The target is the mitochondrial 37S ribosomal protein S16 from Ceratobasidiaceae.

Target sequence: MSVRLRLACHGQRNKPFYHVVAINVRKARDAKPIEKLGEYDPIPKPLPDNPNVTEKRITWDADRIQYWLGVGAQPSPTVARLLEMANLIPEGKLFKGTAKFREHNLARMTKNAPGPTSSQTPVS

Starting binder sequence: MYKVYEKIKEFLKEEYGPEAKDGKIVLEFRLGKPDIITWIYKNKKNPKKKATFIYDKKTGEILVRLNDKGKEYILKQ

Predicted starting complex, target first:
Amino acid sequence: MSVRLRLACHGQRNKPFYHVVAINVRKARDAKPIEKLGEYDPIPKPLPDNPNVTEKRITWDADRIQYWLGVGAQPSPTVARLLEMANLIPEGKLFKGTAKFREHNLARMTKNAPGPTSSQTPVS
Amino acid sequence: MYKVYEKIKEFLKEEYGPEAKDGKIVLEFRLGKPDIITWIYKNKKNPKKKATFIYDKKTGEILVRLNDKGKEYILKQ
Repeated sequence: MSVRLRLACHGQRNKPFYHVVAINVRKARDAKPIEKLGEYDPIPKPLPDNPNVTEKRITWDADRIQYWLGVGAQPSPTVARLLEMANLIPEGKLFKGTAKFREHNLARMTKNAPGPTSSQTPVS
Repeated sequence: MYKVYEKIKEFLKEEYGPEAKDGKIVLEFRLGKPDIITWIYKNKKNPKKKATFIYDKKTGEILVRLNDKGKEYILKQ
């Protein structure tokens, strides 16, 4: 699969804002992405249900992320970490940049077995 | 997690009928609340058809809030 999921920096110079995008790795770095899959606003905003608390938020297009991961698109390590935090990684998939990948790699010094949920080995 | 998403889609189809497909579901993740995942549904054709689904990873429960407020449901895994 030649498609990757990446963060793309957008917004103003002093107001960073990121898009999660699907991009063809064979295209130039500045090439137009295939699709926007989400937004990461690193500026904490007040919560609607608790205006005394501010938090950084990530919004994801759940249908499109499910599609791309399902067809084998490879997230960058940073995007993979964020997907893991949001619990969006499909069962049975293992991506560099996640805590699960590090635990699997350490436990294996070999490889994750293809059985159901083999990544749950106690050593890892 | 994809089982949770499928349950959310089934609930929307039951609650809003065939028009549920004319909406978009956006997942909101808050970095300060890693055990909570929020799904926000907005119908493109009918703004009254909005719903929020709050999934708590610790309990496995999905709290559903419909746009008209005061209607809340709990869906179990």

All structures and effects described here are computed by a structural model, and although plausible, none has been verified by measurement.

## Step 1: R30Y

R30Y is predicted to be neutral. The binder's Arg30 sits in a loop just past its first strand, touching the target's Leu47 and forming a salt bridge with Asp49, but also pressing against the positively charged Arg57. Tyrosine keeps the packing, adds Glu55, and removes both the attraction and the repulsion, which may roughly cancel. The starting design remains the parent sequence.

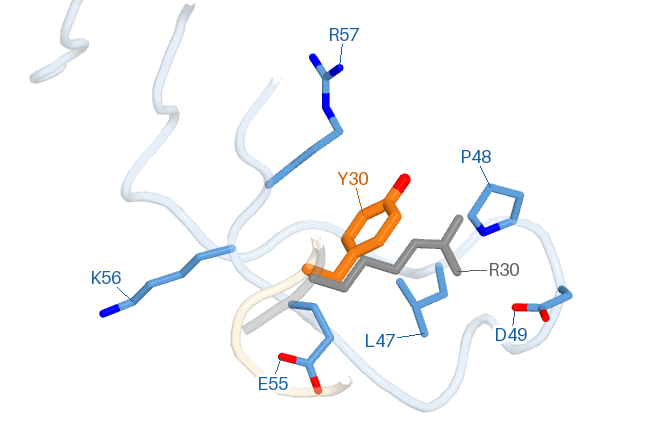
R30Y near the target's Leu47, Asp49, Glu55 and Arg57, with the old side chain in gray, the new one in orange and target residues in blue. These views use one predicted model apiece and draw its polar contacts as dashes; some don't hold up in repeat predictions, and the text doesn't count them.

## Step 2: K24P

With K24P, predicted binding is reduced. Lys24, on the binder's first strand, forms a salt bridge with the target's Asp61. The variant has no reliable bound structure to inspect, but proline cannot supply that charge and generally fits poorly in a strand, so either could be responsible. Lys24 stays.

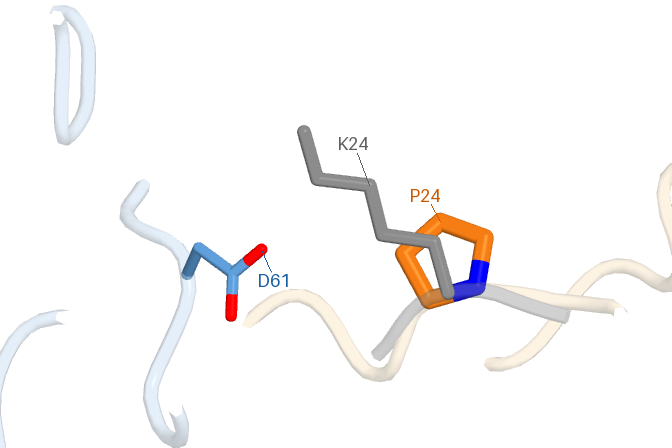
K24P beside the target's Asp61.

## Step 3: P34A

P34A is computed to be unfavorable and is dropped. The binder's Pro34 only grazes the target's Met85, so its contacts do not explain why the model can no longer place the binder with confidence. Proline's rigid ring may help to hold this loop in shape.

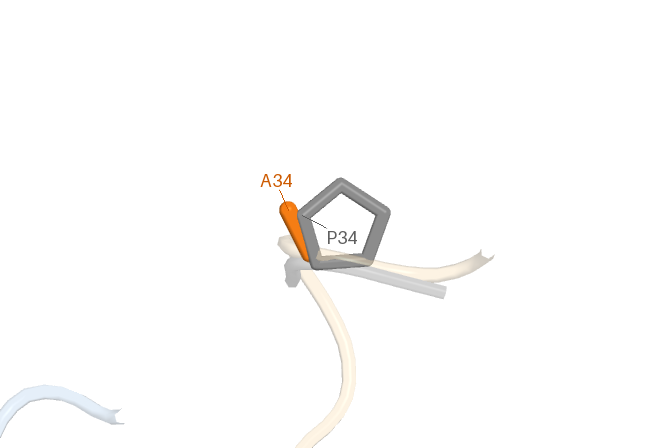
P34A, with no target residue close enough to be drawn.

## Step 4: Y2K+Y5L+E28Y

Y2K+Y5L+E28Y scores below the parent sequence. In the parent, Tyr2 rests on the target's Gln66, Leu88 and Pro90, Tyr5 in the first helix hydrogen-bonds to the target's Asp63, and Glu28 pairs with the target's Arg57. The variant gives up both aromatic rings and that negative charge at once, and its binding mode is uncertain. No single change can be blamed, and none is kept.

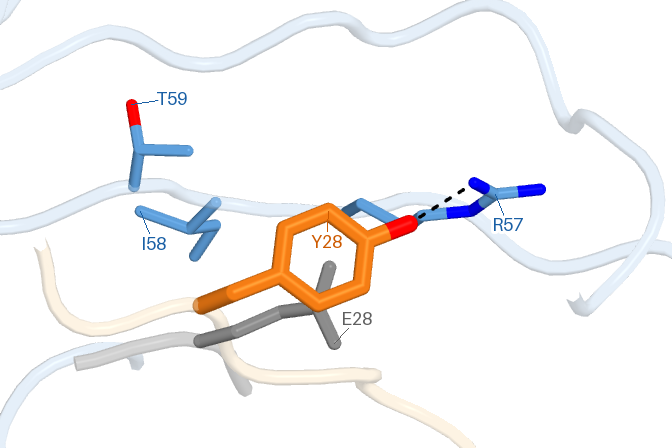
E28Y alongside the target's Arg57, Ile58 and Thr59.

## Step 5: R30K

Predicted binding is unchanged by R30K. Lysine keeps the positive charge and lies against the target's Leu47 and Glu55, but neither bridges to Asp49 nor crowds Arg57. As with tyrosine, an attraction and a repulsion disappear together while the Leu47 contact survives. The parent sequence keeps Arg30.

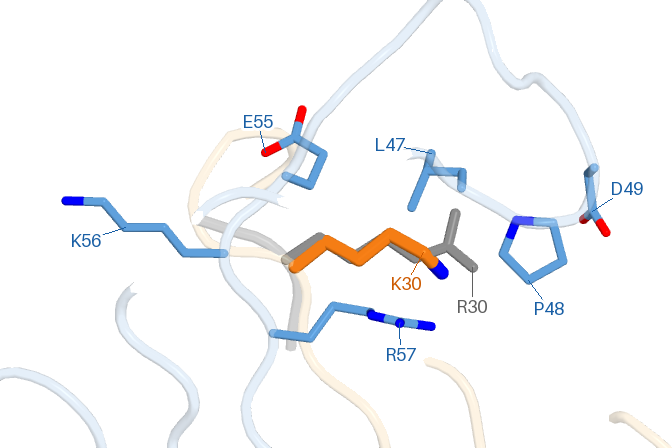
R30K among the target's Leu47, Asp49, Glu55 and Arg57.

## Step 6: Y2D

Y2D scores about level with the parent sequence and is not adopted. Near the binder's N-terminus, Tyr2 covers the target's Gln66, Leu88 and Pro90 and hydrogen-bonds to the Leu88 backbone. The short, charged aspartate does none of this and merely brushes Asn87. The contacts would suggest a penalty, so tyrosine apparently contributes less overall than its appearance implies.

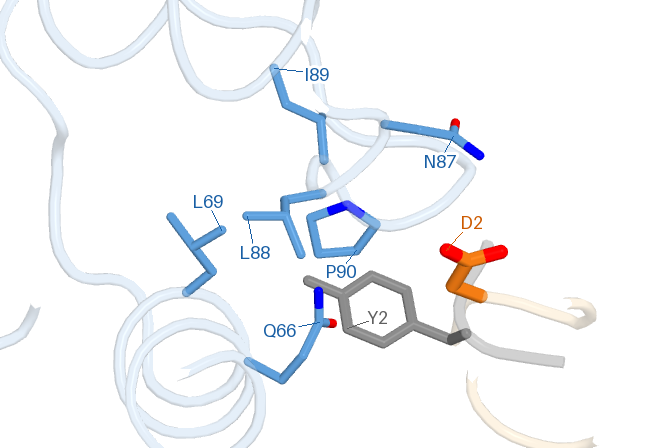
Y2D near the target's Gln66, Asn87, Leu88 and Pro90.

## Step 7: K33L

K33L is computed to be neutral. Lys33, in the binder's loop, makes only glancing contact with the target's Glu55, and leucine is similarly loose against Glu55 and Leu47. Neither the charge nor a more hydrophobic surface seems to count for much at this edge of the interface, and Lys33 remains.

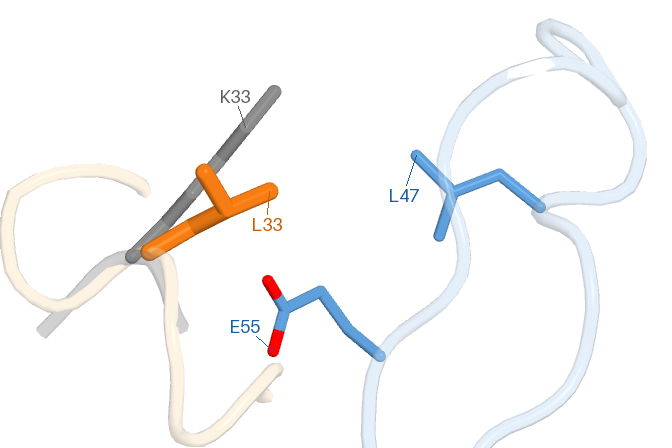
K33L next to the target's Leu47 and Glu55.

## Step 8: Y2E+L27F+F29I

Y2E+L27F+F29I is predicted to be deleterious. The binder's Leu27 and Phe29 belong to a strand that pairs with one of the target's, through backbone hydrogen bonds to Trp60 and Ile58 respectively. Leu27 nestles against the target's Trp60 and Leu88, and Phe29 against Met85 and Ala86.

Reshaping both side chains could upset that fit, but Tyr2 changes too, and no dependable complex emerges to show the cause. The set is discarded.

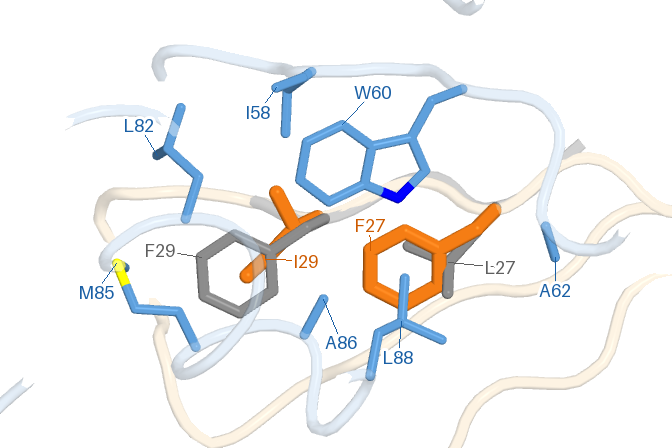
F29I and L27F facing the target's Ile58, Trp60, Met85, Ala86 and Leu88.

## Step 9: L27Y

On its own, L27Y is computed to be unfavorable, so Leu27 stays. The model finds no convincing placement for this variant. Leucine fits against the target's Trp60 and Leu88 right beside the paired backbones, and a large, rigid ring may be too much for that space. This would also fit the previous result with phenylalanine.

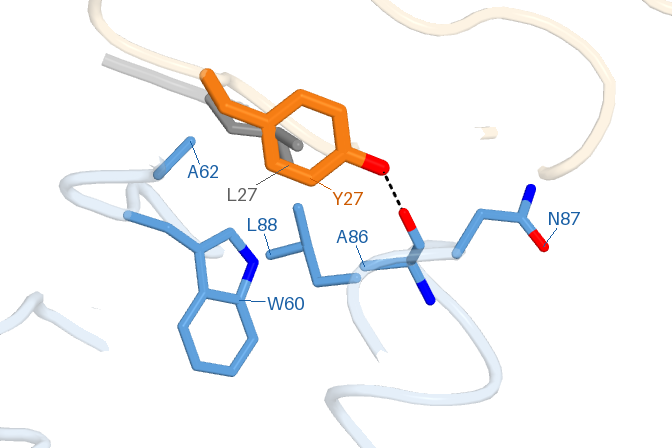
L27Y by the target's Trp60, Ala86 and Leu88.

## Step 10: F29L

F29L leaves predicted binding unchanged. Leucine preserves the backbone hydrogen bond to the target's Ile58 and the packing on Met85 and Ala86, while the binder's Lys57 gains a hydrogen bond to the Met85 backbone. This hydrophobic patch does not seem to require an aromatic ring. With no gain, the parent sequence stands.

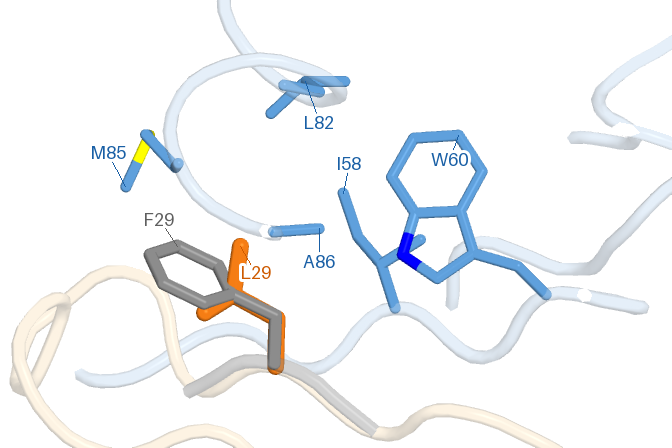
F29L against the target's Ile58, Met85 and Ala86.

## Step 11: R30V+L31G+K33R

Predicted binding is reduced for R30V+L31G+K33R, which is set aside. In the parent sequence, Leu31 extends the backbone pairing to the target's Lys56 and packs against Lys56, Ile58 and Met85. Glycine removes that side chain and loosens the loop. Since positions 30 and 33 have tolerated other changes, L31G is a reasonable suspect, but it is not tested alone and the modelled complex is too uncertain to read.

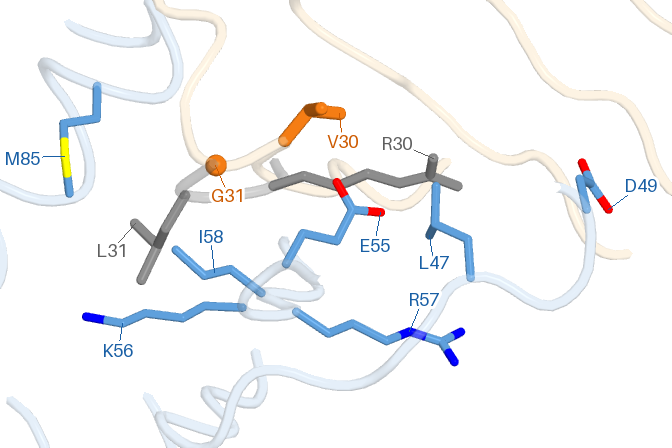
R30V and L31G near the target's Leu47, Lys56, Arg57, Ile58 and Met85.

## Step 12: F29Y

F29Y is predicted to be neutral and is not carried forward. Tyrosine holds the same backbone bond to the target's Ile58 and the same contacts with Met85 and Ala86. Its hydroxyl finds no hydrogen-bond partner on the target, so it apparently offers little beyond what phenylalanine already does.

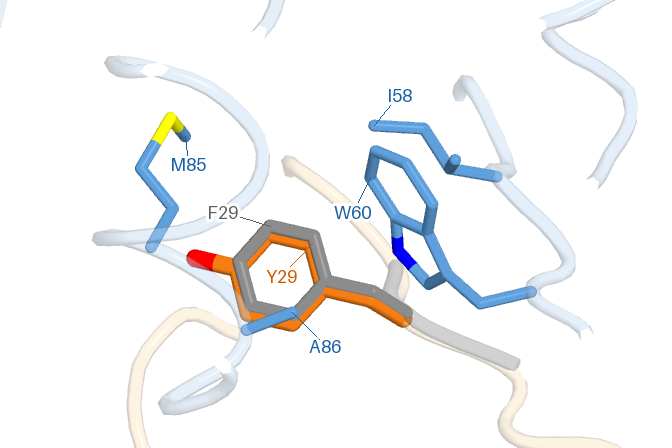
F29Y with the target's Ile58, Trp60, Met85 and Ala86.

## Step 13: L27M+G32N+P34L

L27M+G32N+P34L scores below the parent sequence, with no trustworthy bound structure, and is dropped. The binder's Gly32 and Pro34 hardly reach the target's Glu55 and Met85, but glycine and proline often set a loop's geometry. Losing Pro34 was already unfavorable in step 3, although altered packing between residue 27 and the target's Trp60 could also contribute.

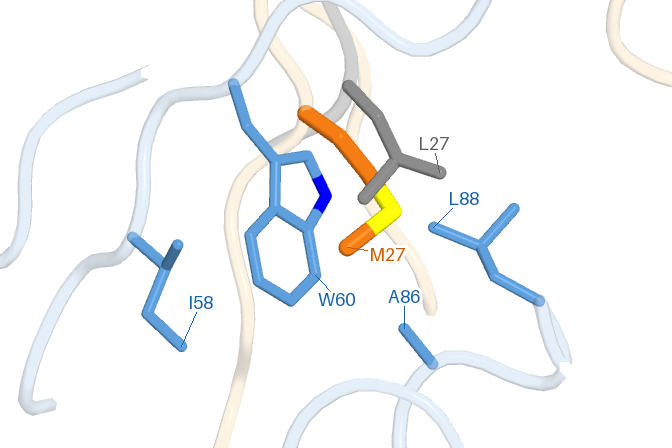
L27M near the target's Ile58, Trp60, Ala86 and Leu88.

## Step 14: E28T

The computed effect of E28T is neutral. The binder's Glu28 forms a salt bridge with the target's Arg57 and leans on Thr59, whereas threonine only skims Ile58 and Thr59. Meanwhile, the binder's Phe29 gains contact with the target's Ile58 and Trp60. That packing, or threonine's preference for strands, may offset the lost bridge. Glu28 is retained.

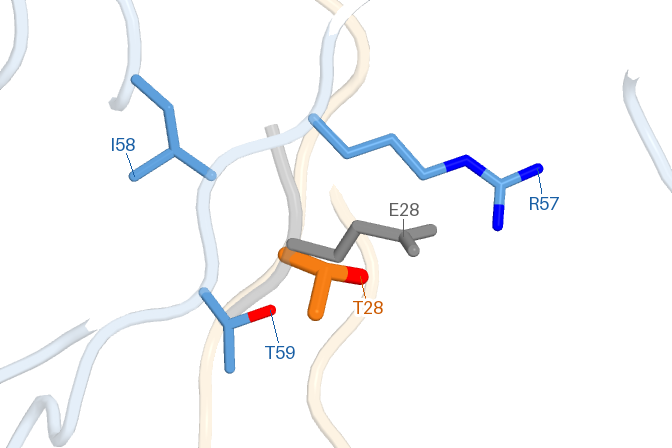
E28T across from the target's Arg57, Ile58 and Thr59.

## Step 15: Y5L+L27Q+L31P

Y5L+L27Q+L31P is predicted to be beneficial and becomes the new parent sequence. Gln27 keeps leucine's backbone pairing with the target's Trp60 and its packing on Trp60 and Leu88, then adds hydrogen bonds to Trp60 and the Ala86 backbone. Glutamine is slender and has a polar tip, which could suit a space where aromatic replacements fared poorly.

Pro31 gives up the backbone hydrogen bond to the target's Lys56, but keeps leucine's packing partners, reaches Leu82 as well, and may stiffen the loop. Leu5 loses tyrosine's hydrogen bond to the target's Asp63 and touches that helix only lightly. The credit belongs to the combination, since none of these changes is tested alone.

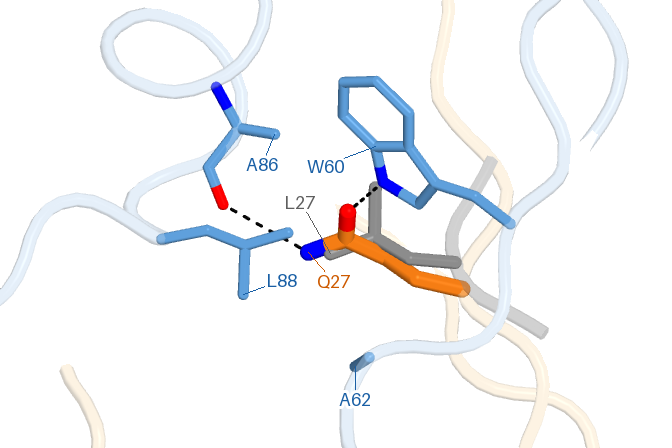
L27Q amid the target's Trp60, Ala62, Ala86 and Leu88.

## Step 16: K33Q

K33Q scores about the same as the new parent sequence, which keeps Lys33. Both lysine and glutamine rest on the target's Glu55, and the binder's Gly32 picks up a backbone hydrogen bond to that residue without a computed benefit. As in step 7, the positive charge appears dispensable.

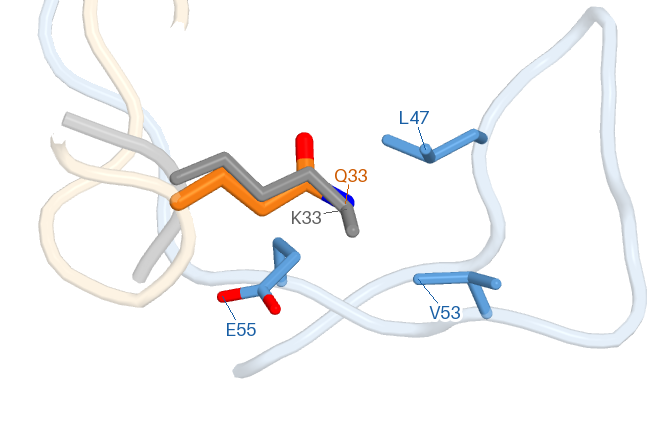
K33Q close to the target's Leu47, Val53 and Glu55.

## Step 17: F29M

With F29M, predicted binding is improved, and the change joins the parent sequence. Methionine maintains the backbone bond to the target's Ile58 and the packing on Ile58, Met85 and Ala86, while trading contact with Trp60 for Leu82. Its flexible, unbranched chain may reach into this hydrophobic patch better than a ring. Leucine and tyrosine, both neutral, did not reach Leu82, though they were tested in the earlier parent.

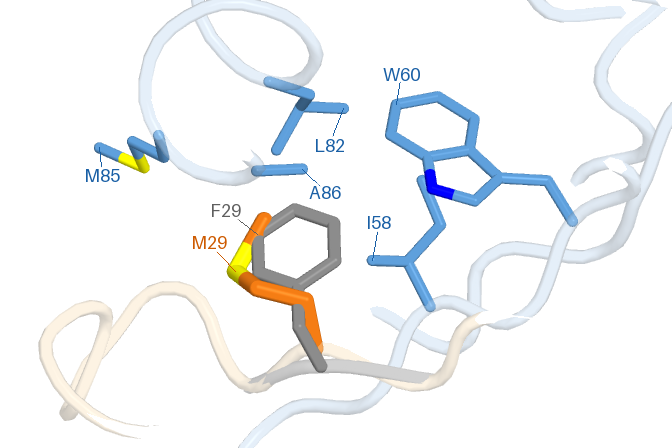
F29M among the target's Ile58, Trp60, Leu82, Met85 and Ala86.

## Step 18: Y2F

Y2F is computed to be favorable and is kept. Removing the hydroxyl costs the hydrogen bond to the target's Leu88 backbone, yet the ring still covers Gln66, Leu88 and Pro90 and now touches Ala62, as does the binder's Leu5. Phenylalanine may settle more snugly without a polar group to accommodate. This agrees with the neutral Y2D result in suggesting that tyrosine's hydrogen bond was worth little.

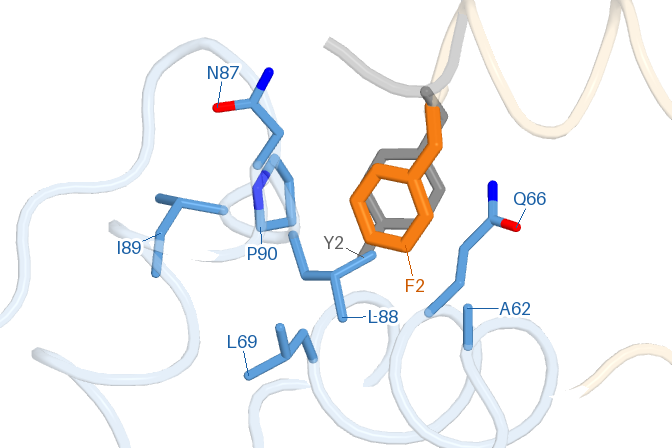
Y2F beside the target's Ala62, Gln66, Leu88 and Pro90.

## The resulting design

The best design carries Y2F+Y5L+L27Q+F29M+L31P. It scores far above the starting design, and the model is confident in its interface.

Final binder sequence: MFKVLEKIKEFLKEEYGPEAKDGKIVQEMRPGKPDIITWIYKNKKNPKKKATFIYDKKTGEILVRLNDKGKEYILKQ

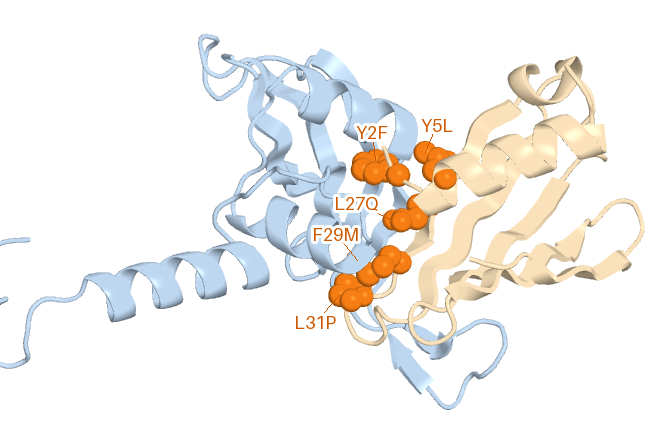
The whole final complex, with the target in pale blue, the binder in pale orange and the side chains that differ from the start as orange spheres.

## What this target wants

The predictions favor a binder strand that pairs with the target's backbone at Ile58 and Trp60, with binder positions 27, 29 and 31 at the heart of the interface. Position 27 does well with glutamine, which both packs and hydrogen-bonds around the target's Trp60 and Ala86, although its benefit is seen only alongside Leu5 and Pro31. Position 29 accepts several hydrophobic side chains, with methionine favored against the target's Ile58, Leu82, Met85 and Ala86. Proline at 31 fits beside the target's Lys56 and Leu82.

At one flank, the model prefers phenylalanine to tyrosine at binder position 2, over the target's Ala62, Gln66, Leu88 and Pro90. Nearby, the binder's Lys9 and Lys24 complement the target's Asp63 and Asp61. Binder positions 28, 30 and 33 look more forgiving, and their charges can be removed individually with little computed effect.

The predictions argue against a bulky aromatic at position 27, proline at 24, and replacing Pro34 despite its modest contact. Glycine at 31 also deserves caution, though the evidence comes only from a combined change.